The surface this binder covers takes in one face of a helix, a stretch of strand near the N-terminus, and the loop residues that follow each. It belongs to a KTSC domain-containing protein from Comamonadaceae, and the binder is a 122-residue nanobody. All structures and changes in binding described here are computed, not measured.

Target sequence: MEETRFVSSALVKGTYEPAAQVLTLWFTSEPHQGYDFPGVPVQVWNGLCLARSAGSYYNDHIRDQYGNGFQPAFRPRRR

Starting nanobody sequence: EVQLVESGGGLVQPGRSLTLSCAASGFTFSTAIMGWYRQAPGKQRELVALILGGTTRYADSVKGRFTISRDNAKNSIYLQMNSLRPEDTALYYCAKRESGIGSQEPEDFDYWGQGTQVTVSS

Predicted complex (target, then binder):
């Protein structure tokens, strides 16, 4: 499980599970709710982590390109 | 203790090539965001290239001329600099960041090397 927080007007943070290829994103409009994107290649996750604008990267490379019907993510425990 | 040691800088003529190396220790190399930054006299330190795993990103001013790479077995990253120009003259820094913030500002990097000077002059 990999996690990145964003300095972005659109995204709060993301997690990536490499074995399952599942990306989970938290948006600034709903910061308590994660949304899963299945079938995301590691290259797309890495690109998001390196992007100058995570919001623009999401819109260009992730939005509407993975999965049919978004599902609320399982929340990891906070400790 | 994290250590980043740059090498490979020097004085070269315009149009020539150099390869910079950065040997890293003291952290899990394969999962770190690493990169090259440069600072010319009187200017702010600026991004040159980033690498995470097999994914790279370049500043617009160096795309097509510079290539960042990594060798996990040697815990090293490299910067191949081709078609060098006088405006590439700068102190080049290796930098490391934990996975986390999607920003390329210098203050968002945790560790820096001492830098290696590249001077492109006829």
């Amino acid at each position: 499980m990999e996690e990145t927080r964003f300095v972005s007007s659109a995204l709060v943070k993301g997690t990536y599970e490499p074995a399952a290829q599942v990306l989970t994103l938290w948006f600034t409009s709903e910061p308590h709710q994660g949304y899963d994107f299945p079938g995301v290649p590691v290259q797309v996750w890495n690109g998001l982590c390196l992007a100058r604008s995570a919001g623009s990267y999401y819109n260009d490379h992730i939005r509407d390109q993975y999965g049919n019907g978004f599902q609320p993510a399982f929340r990891p425990r906070r400790r | 203790e994290v250590q980043l040691v740059e090498s490979g800088g020097g004085l070269v003529q315009p149009g020539r090539s150099l390869t910079l190396s950065c040997a890293a220790s003291g952290f899990t190399f394969s999962t770190a965001i690493m990169g090259w930054y440069r600072q010319a006299p009187g200017k702010q330190r600026e991004l040159v290239a980033l690498i995470l795993g097999g994914t790279t990103r370049y500043a617009d001013s160096v795309k097509g001329r510079f290539t960042i790479s990594r060798d996990n077995a040697k815990n090293s990253i490299y910067l191949q600099m081709n078609s060098l120009r006088p405006e590439d003259t700068a102190l080049y820094y290796c930098a490391k960041r934990e996975s986390g913030i999607g920003s390329q500002e210098p203050e968002d990097f945790d560790y820096w090397g001492q830098g290696t000077q590249v001077t492109v002059s006829s």

Residues are numbered sequentially along each chain, without an antibody numbering scheme. Every mutation is in the nanobody, whose binding loops are CDR1, CDR2 and CDR3, and each trial is built on and compared with the best design so far.

Do I33V in CDR1 and D108F in CDR3 together make binding tighter, looser or the same?

Much tighter, by prediction. Val33 rests against Leu50 of the target helix, as the larger isoleucine does. Asp108 has no steady partner, whereas Phe108 lies against target Val7, and binder Arg57 also comes to touch target Leu50. Covering an exposed valine with an aromatic ring is a plausible gain, but neither mutation is tested alone. Both are carried forward.

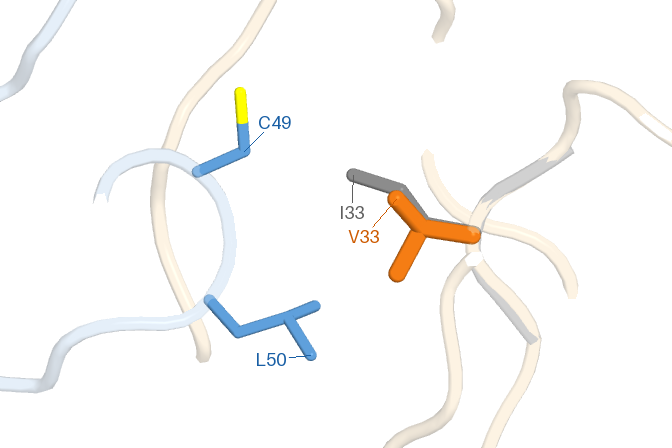
I33V beside target Cys49 and Leu50, with the old side chain in gray, the new one in orange and target residues in blue. Each close-up shows one of several predicted models, with close polar atoms joined by dashes; the text follows the consensus of the predictions, so the two can differ.

With G102Y in CDR3, would the binder hold the target more firmly?

No, it is predicted to hold far less firmly. Binder Gly102 hydrogen-bonds backbone to backbone with Arg5 of the target strand, and with tyrosine the complex cannot be modelled reliably. This close approach may depend on glycine's small size or flexible backbone. Gly102 stays.

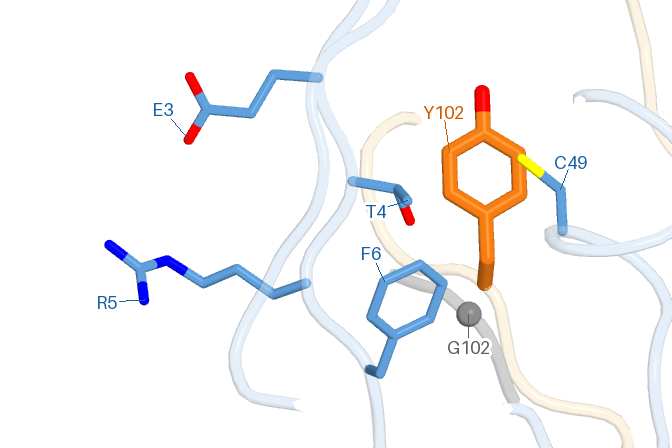
G102Y with target Thr4, Arg5, Phe6 and Cys49.

How does L50M in the binder's CDR2 affect the bound state?

The bound state is predicted to be stabilised. Both the old leucine and the new methionine lie against the target's own Leu50. The partner is unchanged, so the contacts do not explain the gain, though an unbranched, flexible side chain may fit it more comfortably. Met50 joins the best design so far.

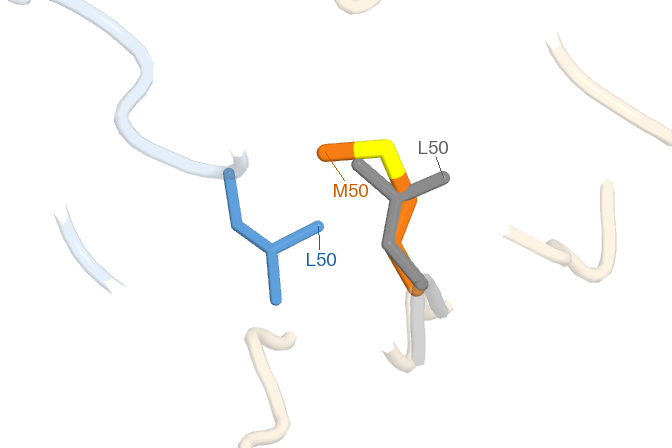
The binder's L50M beside the target's Leu50.

What is the verdict on G100Q in CDR3: tighter, looser or the same?

Far looser in the prediction. Binder Gln100 keeps the backbone hydrogen bond that glycine makes with target Arg5, and binder Leu52 gains a contact with target Cys49. Nothing there accounts for the loss, but a side chain may crowd or strain the loop where it meets the strand. Gly100 is retained.

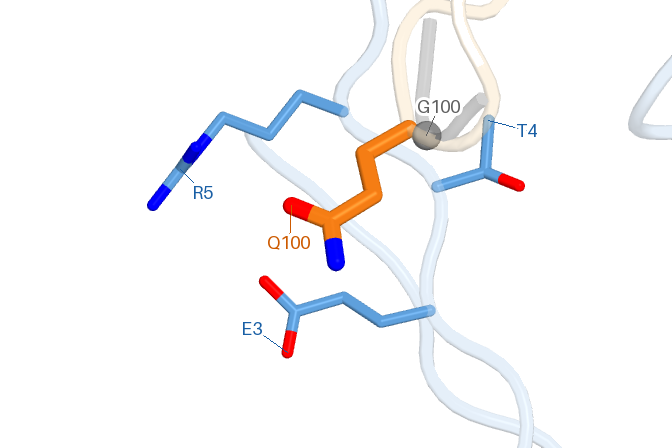
G100Q with target Glu3, Thr4 and Arg5.

Would G53Q in CDR2 give the binder a firmer grip?

Yes, the computed grip is firmer. Binder Gly53 has no lasting contact with the target, while glutamine reaches the helix and hydrogen-bonds to Asn46. Amide side chains pair well because each can both donate and accept, and that bond may be what helps in this setting. Gln53 is carried forward.

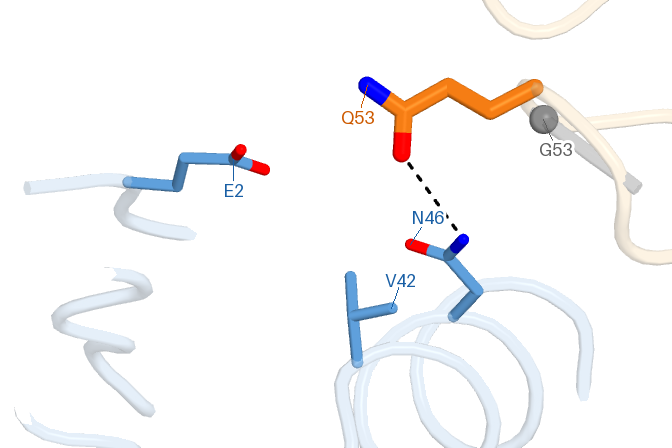
G53Q with target Glu2, Val42 and Asn46.

What do M50V in CDR2 and I101S in CDR3 do to the bound state?

They are predicted to destabilise it greatly. Binder Val50 still touches target Leu50, as methionine does. Ile101, however, rests on target Val7, whereas Ser101 only grazes target Thr4 and Arg5. Binder Gln104 gains packing on target Leu50 and hydrogen bonds to the backbone of Cys49 and Leu50, without rescuing the design. Both mutations remove nonpolar bulk, so either could be responsible, and neither is kept.

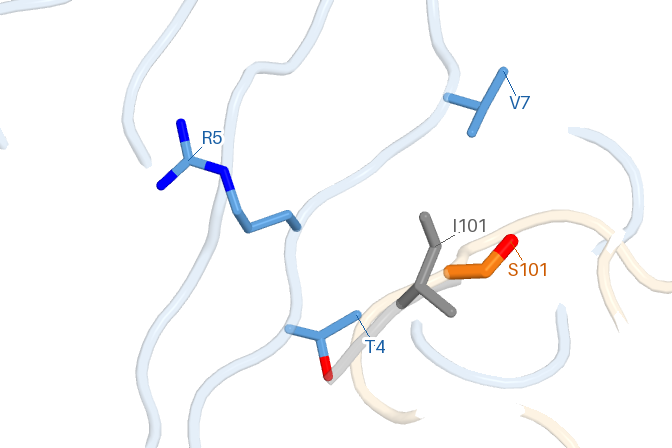
I101S with target Thr4, Arg5 and Val7.

Is binding tighter, looser or unchanged with G100P and I101V in CDR3?

It is expected to be much looser. Beforehand, binder Gly100 bonds to the backbone of target Arg5 and Ile101 touches target Val7; afterwards, no dependable binding arrangement emerges. Proline restricts the backbone and lacks an amide hydrogen, which could upset the pairing with the strand, although the shorter valine may contribute too. Both are dropped.

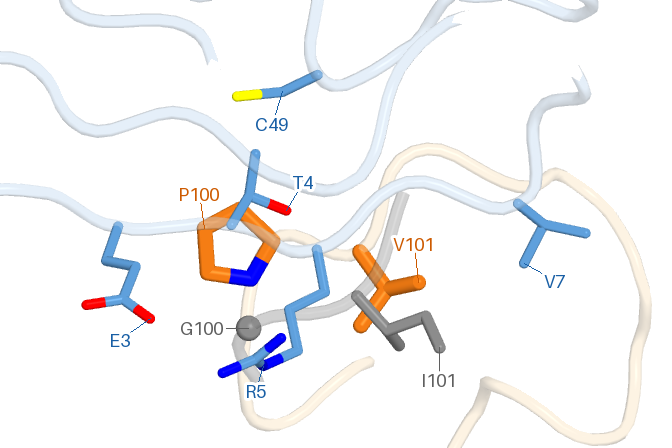
G100P and I101V with target Thr4, Arg5 and Val7.

If the binder carried R57N in CDR2, would it hold on more firmly?

Yes, more firmly, as modelled. Binder Arg57 hydrogen-bonds to the backbone of target Leu50 and lies against Leu50, Ala51 and Arg52. Asn57 keeps only the packing on Leu50, while binder Gln104 gains a bond to that residue's backbone and a contact with target Ala51. In the starting design Arg57 sits close to the like charge of target Arg52, so relief of repulsion is a reasonable explanation. Asn57 is kept.

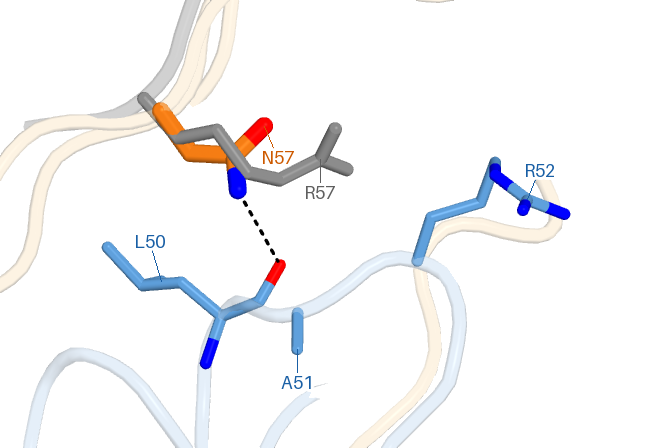
R57N with target Leu50, Ala51 and Arg52.

How would you describe the effect of V33T in CDR1 on the bound state?

Its predicted stability is essentially unaltered. Binder Val33 sits against target Leu50, which the similarly shaped but more polar threonine only brushes, and binder Ile101 loses its contact with target Val7. These losses apparently cost little. With no gain, Val33 remains.

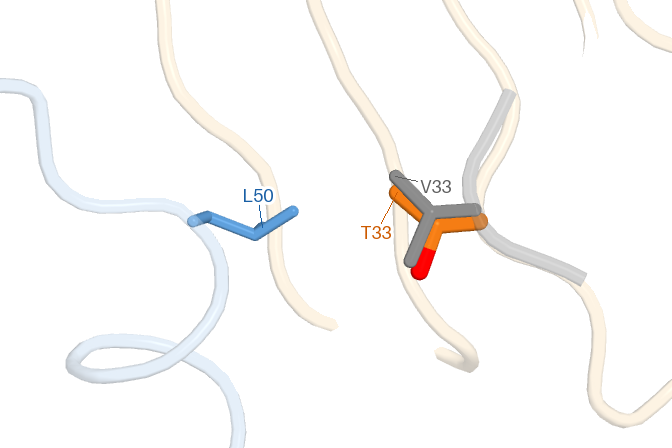
V33T beside target Leu50.

Tighter, looser or the same: where do Q53S in CDR2 and G100R in CDR3 leave binding?

Far looser, according to the prediction. Binder Gln53 hydrogen-bonds to target Asn46, which serine scarcely reaches. Arg100 preserves glycine's backbone bond with target Arg5. The effects cannot be separated here, but the result with G100Q alone suggests that a side chain at position 100 is again a burden. Neither mutation is carried forward.

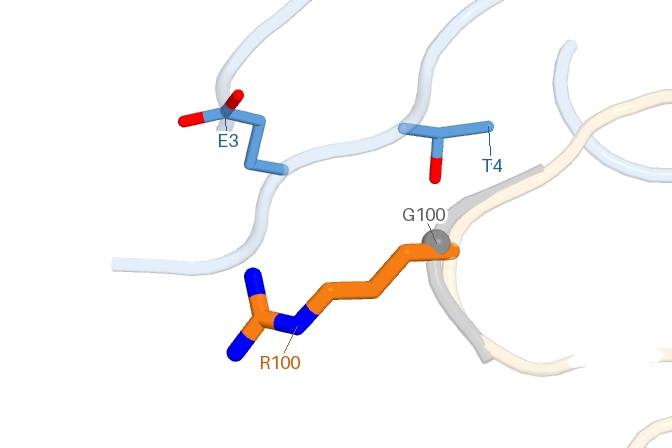
G100R with target Glu3 and Thr4.

Would the target be held more firmly with L52N in CDR2?

No, the modelled hold is much weaker. Binder Asn52 touches target Asn46 and Leu50, just as leucine does, but its neighbours suffer: Val33 and Thr55 lose contact with target Leu50, and Gln53 loses its hydrogen bond to target Asn46. Leucine's nonpolar bulk probably seats this whole region against the helix. Leu52 stays.

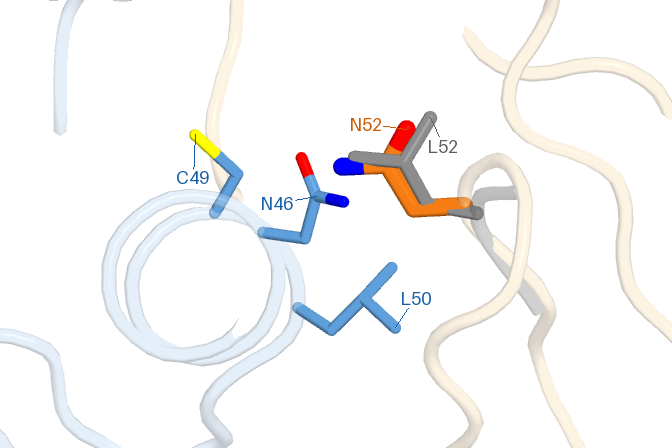
L52N with target Asn46, Cys49 and Leu50.

What happens to the bound state with G102E in CDR3?

It is computed to be strongly destabilised. Where binder Gly102 pairs with the backbone of target Arg5, the glutamate variant yields no trustworthy structure from which to read contacts. Glutamate and tyrosine differ widely in chemistry, so their shared problem is probably the loss of glycine. The mutation is set aside.

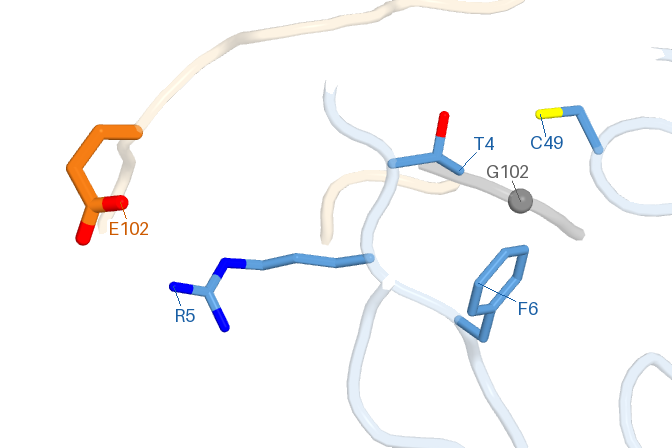
G102E, laid onto the earlier design's pose, with target Thr4, Arg5, Phe6 and Cys49.

Does L52D in CDR2 tighten binding, loosen it or leave it alone?

It loosens predicted binding greatly. Binder Leu52 lies against target Asn46 and Leu50, and with aspartate the nanobody cannot be placed with confidence. As with asparagine, a polar group seems a poor substitute on this part of the helix, and burying a charge would add to the cost of shedding water. Leu52 is retained.

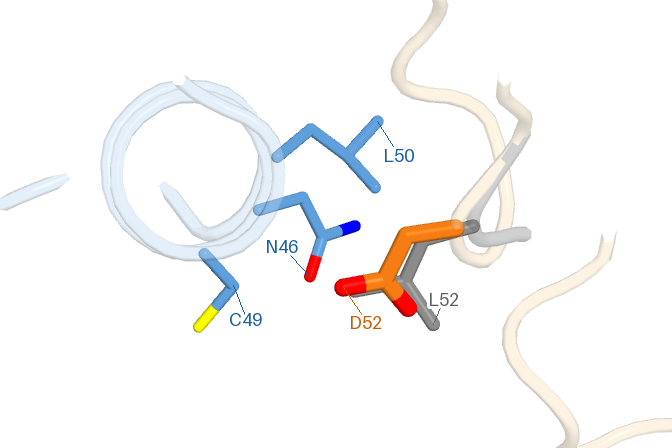
L52D, laid onto the earlier design's pose, with target Asn46, Cys49 and Leu50.

Given G102D in CDR3, would the nanobody grip more firmly?

No, its expected grip is far weaker. Binder Asp102 keeps glycine's backbone bond with target Arg5, adds a hydrogen bond to target Thr4, and presses against Thr4, Phe6 and Cys49. The added contacts do not explain the result. Fitting a side chain here may cost more in strain or lost hydration than it returns, and Gly102 remains.

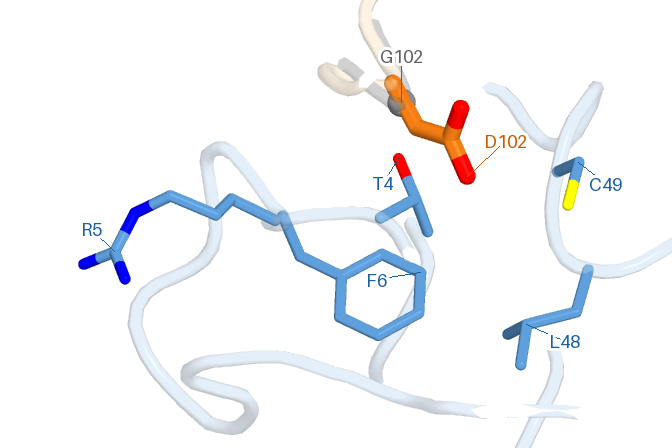
G102D with target Thr4, Arg5, Phe6 and Cys49.

How does the bound state respond to Q53G, which restores the starting residue in CDR2?

It is predicted to be about as stable as before. Gln53's hydrogen bond to target Asn46 disappears, but binder Leu52 gains a backbone hydrogen bond to the same residue, which may compensate. The earlier benefit of G53Q comes with Arg57 still in the binder, so glutamine's value seems to depend on its surroundings. The best design so far keeps Gln53.

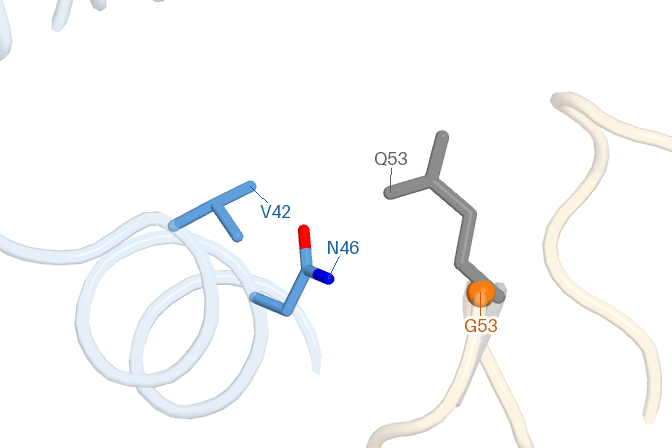
Q53G with target Val42 and Asn46.

What is the call on R97Y in CDR3: tighter, looser or the same?

Much looser, as computed. Binder Arg97 hydrogen-bonds to the backbone of target Cys49, near the end of the helix, and the tyrosine variant has no reliable bound structure. Helix ends of this kind expose carbonyl oxygens that suit a long, positively charged donor, a role the rigid, neutral tyrosine probably cannot fill. Arg97 stays.

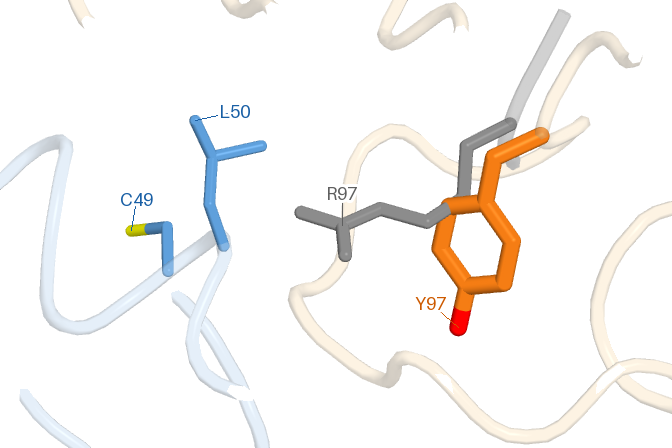
R97Y with target Cys49 and Leu50.

Would N57F in CDR2 make the binder hold on more firmly?

No, it is predicted to hold about as firmly as before. Binder Phe57 keeps asparagine's contact with target Leu50 and also reaches target Arg52. That a small amide and a large ring fare alike fits the idea that avoiding positive charge matters more here than size. Asn57 is retained.

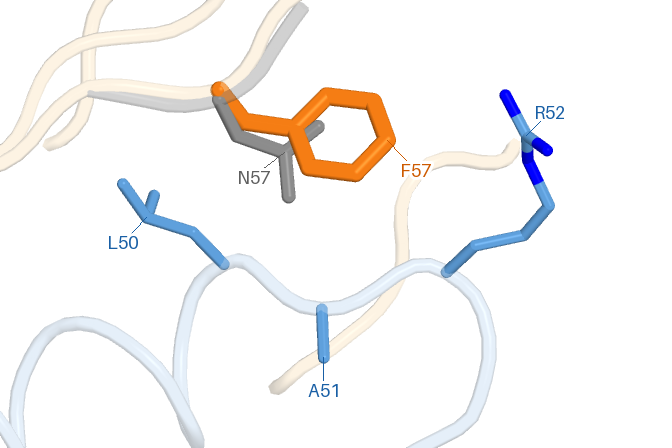
N57F with target Leu50, Ala51 and Arg52.

Which design comes out best overall?

It is the one carrying I33V, L50M, G53Q, R57N and D108F. It is predicted to bind far better than the start, and its interface is modelled with confidence.

Final sequence: EVQLVESGGGLVQPGRSLTLSCAASGFTFSTAVMGWYRQAPGKQRELVAMILQGTTNYADSVKGRFTISRDNAKNSIYLQMNSLRPEDTALYYCAKRESGIGSQEPEFFDYWGQGTQVTVSS

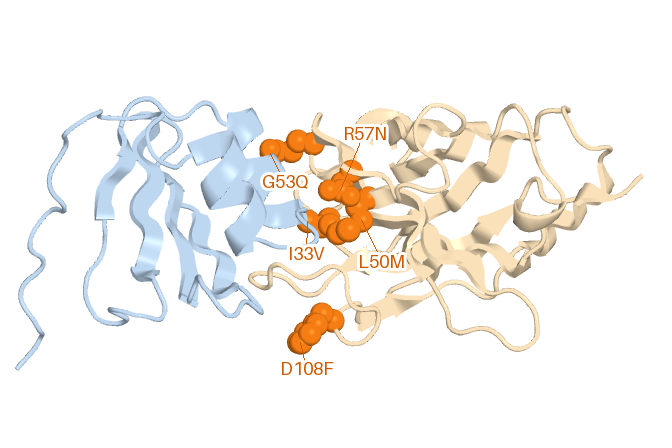
The whole final complex, with the target in pale blue, the binder in pale orange and the side chains that differ from the start as orange spheres.

What does this target want from a binder?

On the helix, the predictions favor a largely nonpolar cover for target Leu50, with leucine at binder position 52, methionine at 50 and valine at 33, where threonine is also tolerated. Hydrogen bonds border this patch. Binder Arg97 reaches the backbone of target Cys49 and appears worth preserving, Gln104 reaches the backbone of target Leu50, and Thr55 and Gln53 meet target Asn46, though Gln53 is dispensable in the final design. At binder position 57, near target Arg52, a neutral side chain is preferred.

Along the strand, the predictions favor glycine at binder positions 100 and 102, pairing with the backbone of target Arg5. Nonpolar Ile101 and Phe108 cover target Val7, although neither is tested in isolation. The changes to avoid are replacing either glycine, even when contacts are gained, making position 52 polar or acidic, putting tyrosine at 97, and shrinking positions 50 and 101 together.